Q: The target is the HTH-type transcriptional regulator HmrR from Actinomycetes: MTENTANQAATTWTVGEMAERVGVATHVLRHWEDEGLLHPERTAAGYRRYRLDDLVRILAIQHNQRAGMALPEIKAMLDMDNADRHRILEAHLDKLDQLSREIALSRAMTEHALRCRNHDISRCPRFADIVGQVAEEPGHTPDFEQFGVRRDPDGPTA

The starting design is an 83-residue minibinder: SSSDRVLRRQVAAFERLQERLRALRARGASGDDGRAAERRTLKFMKDELEDLKEELDLRGDDAPEERAAYARFKRAFKALVSS

Where do they meet?

A: The site spans the target's helical residues around G16, T26, H27 and R30, plus a strand carrying Y47, R48 and R49. Binder helix 2 lays a largely acidic face across it, with helix 1 alongside. All structures and binding changes here are computed predictions, not experimental observations.

Q: The first step makes Q10T and E54I in the binder. Q10 touches target T26, while E54 meets target Y47, the R48 backbone and the charge of R49. How does predicted affinity change?

A: It falls sharply, and no reliable pose emerges. Isoleucine cannot supply glutamate's hydrogen bond or salt bridge, a plausible cause, though Q10T may contribute.

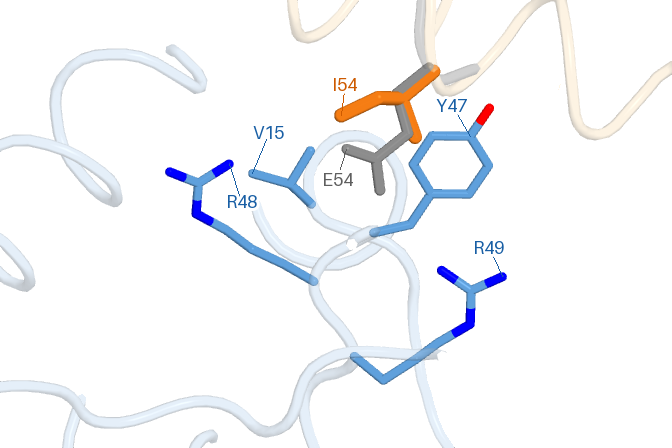
E54I laid onto the parent's pose, with the old side chain gray, the new one orange, and target V15, Y47, R48 and R49 blue. Each close-up shows one of several predicted models, with close polar atoms joined by dashes; only those that persist from model to model count as bonds in the text.

Q: Binder K43 pairs with target D34, E48 hydrogen-bonds to target T26 and H27, and L58 rests on target T14 and Y47. Would binding suffer with K43M, E48G and L58E?

A: Yes, predicted binding suffers. E58 keeps leucine's contacts and adds a salt bridge to target R49, but M43 loses its partner and G48 only grazes target T26. The lost polar contacts probably outweigh the gain.

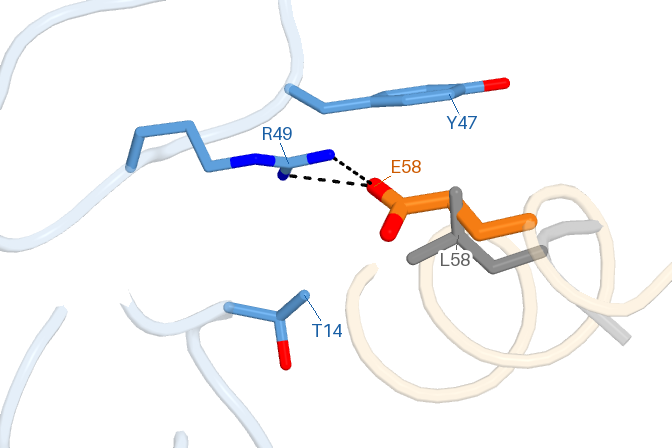
L58E beside target T14, Y47 and R49.

Q: Binder L17, on helix 1, leans against target H27, which E48 also holds. Do we lose affinity with L17F and E48S?

A: Yes, predicted affinity falls. Neither new residue keeps a steady target contact. Serine is probably too short to reach glutamate's partners, though its effect cannot be separated from that of L17F.

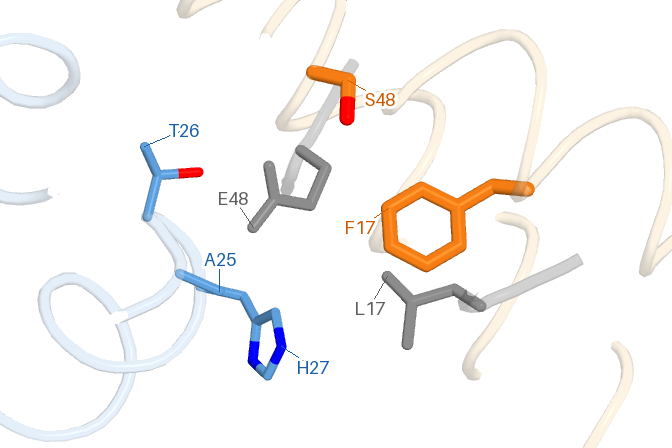
E48S and L17F with target A25, T26 and H27.

Q: Binder E54 grips the target strand, and D57 hydrogen-bonds to Y47 on that strand. Are E54M and D57W expected to enhance or reduce affinity?

A: They are expected to reduce it greatly, leaving no dependable pose. Trading carboxylates for hydrophobic side chains probably suits this arginine-bearing strand poorly.

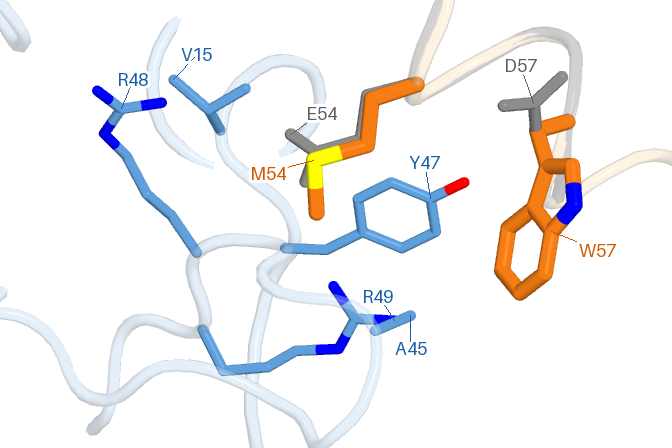
E54M and D57W laid onto the parent's pose, near target Y47, R48 and R49.

Q: Binder R5 grazes target E20. D51 hydrogen-bonds to target T26 and pairs with its R30 and R48, a turn from the strand-binding E54. Do R5E, D51E and E54Q improve on the parent?

A: No, they are a large predicted setback, with no trustworthy pose. Conservative replacements can still matter: extra length at 51 may misplace the carboxylate, and glutamine removes the charge at 54.

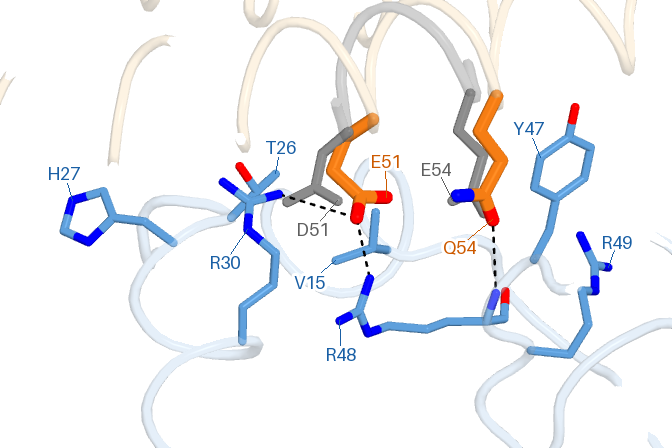
D51E and E54Q with target T26, R30, Y47, R48 and R49.

Q: Binder V6 sits against target G16, E17 and E20, R5 skims that same E20, and F44 touches target H27. What do R5H, V6Y and F44Y do to predicted affinity?

A: It drops steeply, and the binder cannot be placed with confidence. Tyrosine may be too bulky where valine lies close to the target helix, but no replacement is isolated.

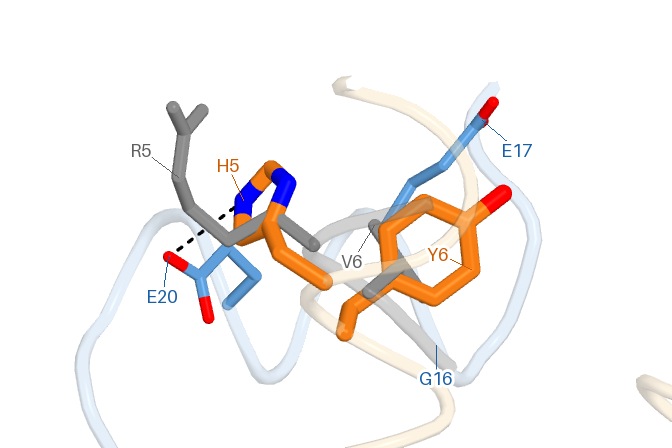
V6Y and R5H near target G16, E17 and E20.

Q: Binder L17 and F44 both touch target H27, while D47 pairs with target R30 but lies near the target's like-charged D34. Would L17D, F44Y and D47H hurt binding?

A: Yes, predicted binding suffers badly, and the pose is uncertain. Putting charge into a hydrophobic contact and removing a salt bridge could both cost. F44Y also appears in the previous step, so it is suspect too.

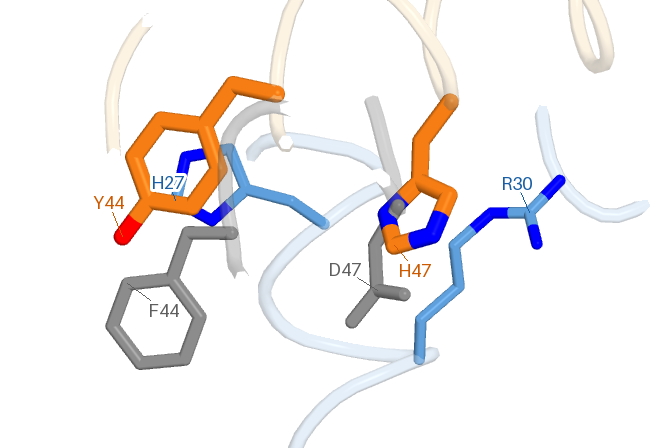
D47H and F44Y beside target H27 and R30.

Q: Binder E55 hydrogen-bonds to target T14 and the G16 backbone. K43 holds target D34, and D57 holds target Y47. Do we lose affinity with K43N, E55H and D57M?

A: Yes, the predicted loss is large, with no reliable pose. Histidine may fit poorly where a carboxylate accepts a backbone hydrogen bond, although the other replacements also give up polar contacts.

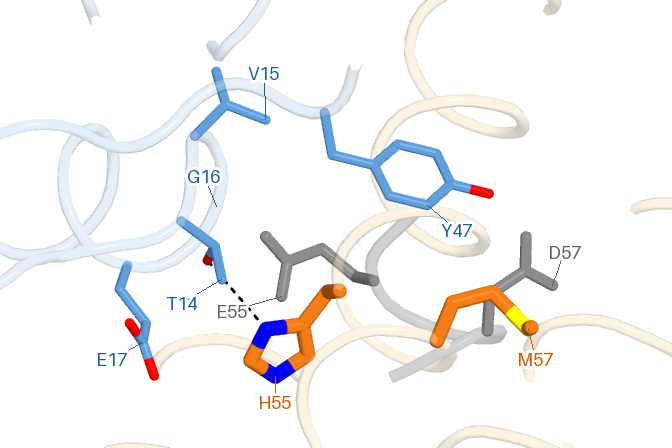
E55H and D57M with target T14, G16 and Y47.

Q: Binder L42 has no steady target contact, and E55 presses against target G16 as well as hydrogen-bonding there. Should L42F and E55D enhance or reduce affinity?

A: They are expected to enhance it greatly, and this variant becomes the parent. D55 keeps the hydrogen bonds to target T14 and G16, while F42 stays off the interface. Binder E54 gains a salt bridge to target R48, and D57 settles against target Y47. Binder D47 loses both its pairing with target R30 and its closeness to target D34. The shorter aspartate may let helix 2 seat better, though F42 could help indirectly.

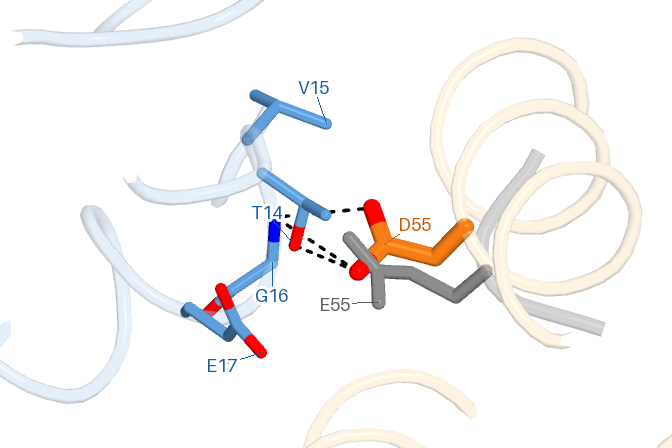
E55D beside target T14, V15, G16 and E17.

Q: In this parent, F44 touches target H27, E48 bonds to target T26 and H27, and E54 pairs with target R48. Are F44L, E48K and E54S an improvement?

A: No, predicted binding is far weaker, and no convincing pose remains. Lysine cannot accept hydrogen bonds from the target backbone, and serine lacks glutamate's reach and charge, so both anchors are probably lost.

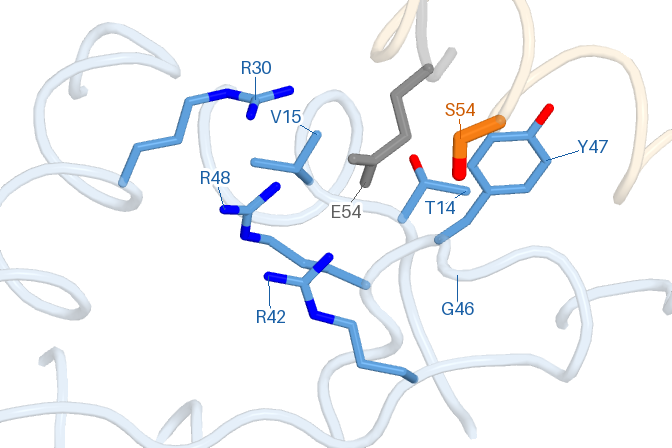
E54S with target R30, Y47 and R48 among the surrounding residues.

Q: Binder E54 and D57 both lie against target Y47, with E54 also bonded to target R48. Describe the change in predicted affinity from E54R and D57E.

A: It falls a long way, again without a dependable pose. D57E preserves charge, whereas E54R points a positive group toward target arginines, making it the likelier cause.

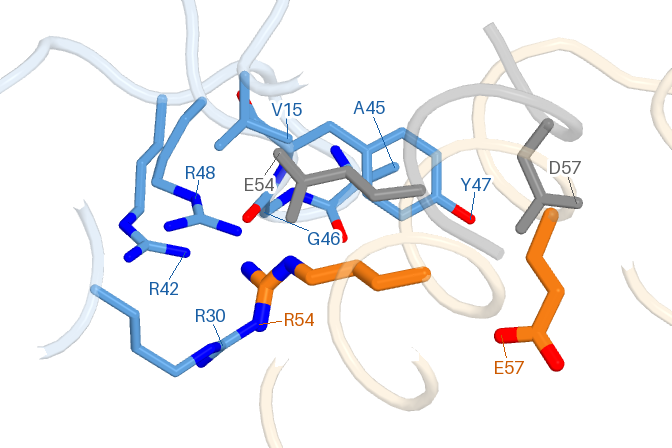
E54R and D57E laid onto the parent's pose, near target R30, R42, Y47 and R48.

Q: Binder V6 contacts target G16, E17 and E20, D47 now rests on target H27 and R30, and loop residue A63 has no steady contact. Would binding suffer with V6I, D47Y and A63T?

A: No, predicted binding improves, and this becomes the parent. I6 keeps valine's partners, and T63 stays off the interface. Binder Y47 lies across target H27, R30 and D34, hydrogen-bonding to D34. Helix 1 gains contacts with target E20, G23 and H27 but loosens at T26 and V24, and binder D51 loses its salt bridge to target R48. Tyrosine's broad ring and hydroxyl plausibly help, though the credit may be shared.

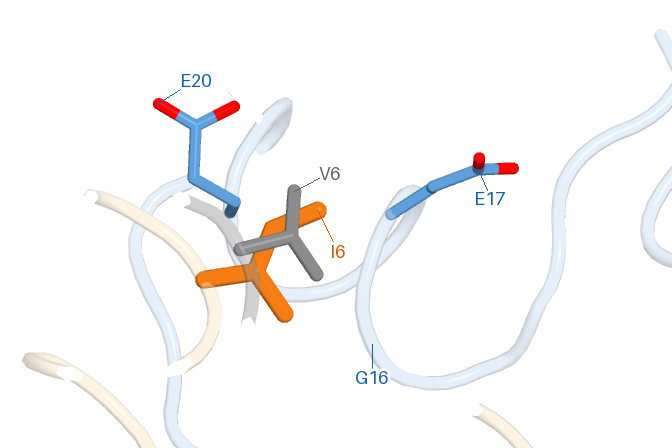
V6I beside target G16, E17 and E20.

Q: Neither binder A23, on helix 1, nor R40, on helix 2, steadily contacts the target. Do we lose affinity with A23R and R40Q?

A: No, predicted affinity is about the same, and the parent stays. The new residues make no steady contact either, which likely explains the indifference.

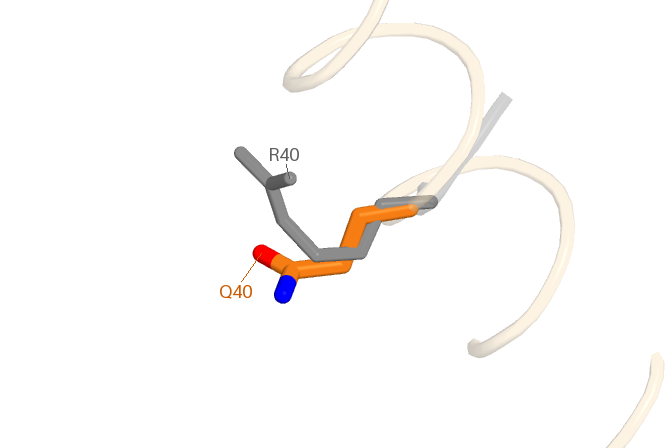
R40Q, with no target residue close enough to be drawn.

Q: Binder E48 still bonds to target T26 and H27, and E54 to target R48. Are E48Y and E54H expected to be enhancing or reducing?

A: They are expected to be strongly reducing, with no credible pose. The rings probably cannot reproduce the carboxylates' hydrogen bonds to the target backbone.

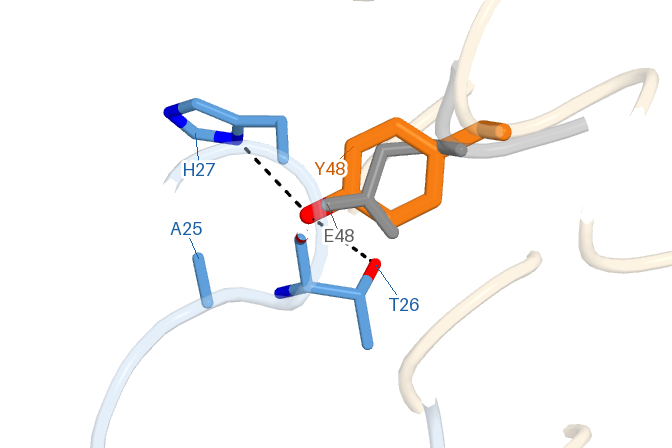
E48Y near target A25, T26 and H27.

Q: Binder R9 lies against target E20 and G23, and E50 forms a salt bridge with target R30. Do R9L and E50Q improve on the parent?

A: No, predicted binding weakens. L9 retains only target E20, and Q50 just brushes target R30. Binder K43 also loses its bridge to target D34. Binder D51 and E54 gain bridges to target R48 and R30 respectively, apparently without making up the difference.

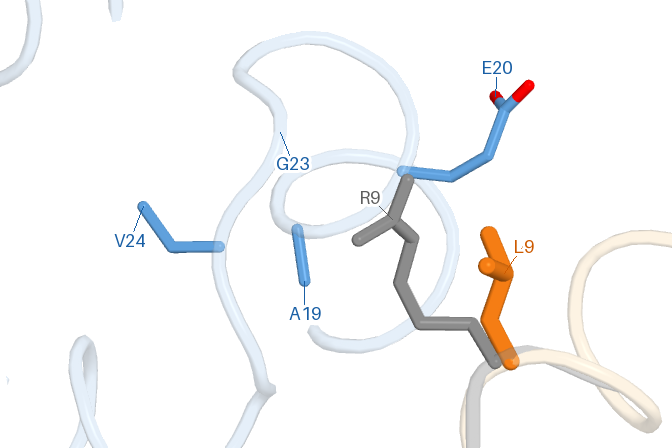
R9L with target A19, E20, G23 and V24.

Q: Binder Q10 now only skims target G16 and T26, while E48 holds target T26 and H27, and E50 holds target R30. How does predicted affinity respond to Q10R, E48M and E50D?

A: It falls. R10 remains marginal, M48 touches target H27 without hydrogen bonds, and D50 has no steady contact. Binder I6 also slips off target G16 and E17. Methionine likely offers length without the needed polarity, and aspartate charge without the reach.

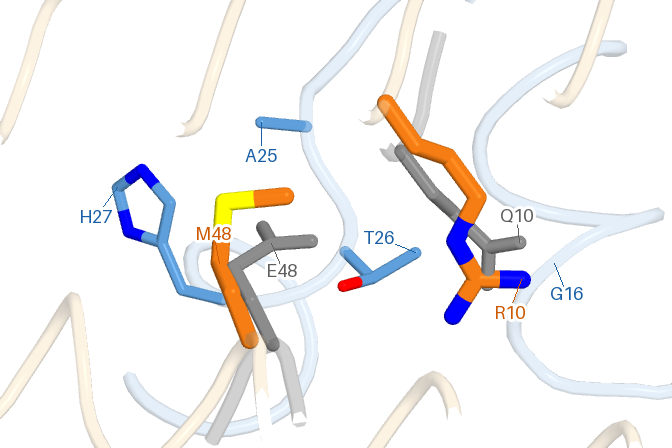
E48M and Q10R with target G16, A25, T26 and H27.

Q: Which design comes out best overall?

A: The one carrying V6I, L42F, D47Y, E55D and A63T. It has a confidently modelled interface and is predicted to bind far better than the start: SSSDRILRRQVAAFERLQERLRALRARGASGDDGRAAERRTFKFMKYELEDLKEDLDLRGDDTPEERAAYARFKRAFKALVSS

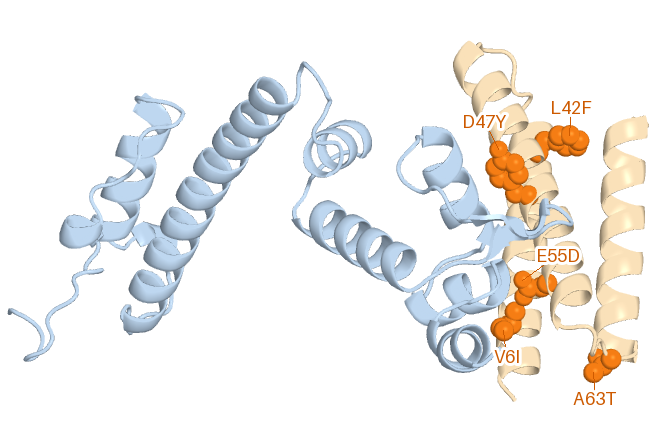
The final complex, with the target pale blue, the binder pale orange, and side chains that differ from the start as orange spheres.

Q: What does this target want from a binder?

A: The predictions favor an acidic helix with side chains of well-matched length. Binder E48 bonds to the target backbone at T26 and H27, E54 engages target R48, and E50 and D51 pair with target R30. At binder position 55, the short aspartate serves target T14 and G16, while binder D57 and L58 cover target Y47.

Around that core, they favor a branched hydrophobic residue at binder position 6, arginine at 9, and lysine at 43 facing target D34. Binder L17 and F44 lie against target H27, and a tyrosine at 47 reaches from there to target D34.

They disfavor giving up the binder's glutamate at 48 or 54, since every variant that does so has weaker predicted binding. A bulky ring at 6 or 55, charge at 17, and a shorter or neutral residue at 50 also look risky. Because the replacements always come in groups, each preference remains an inference.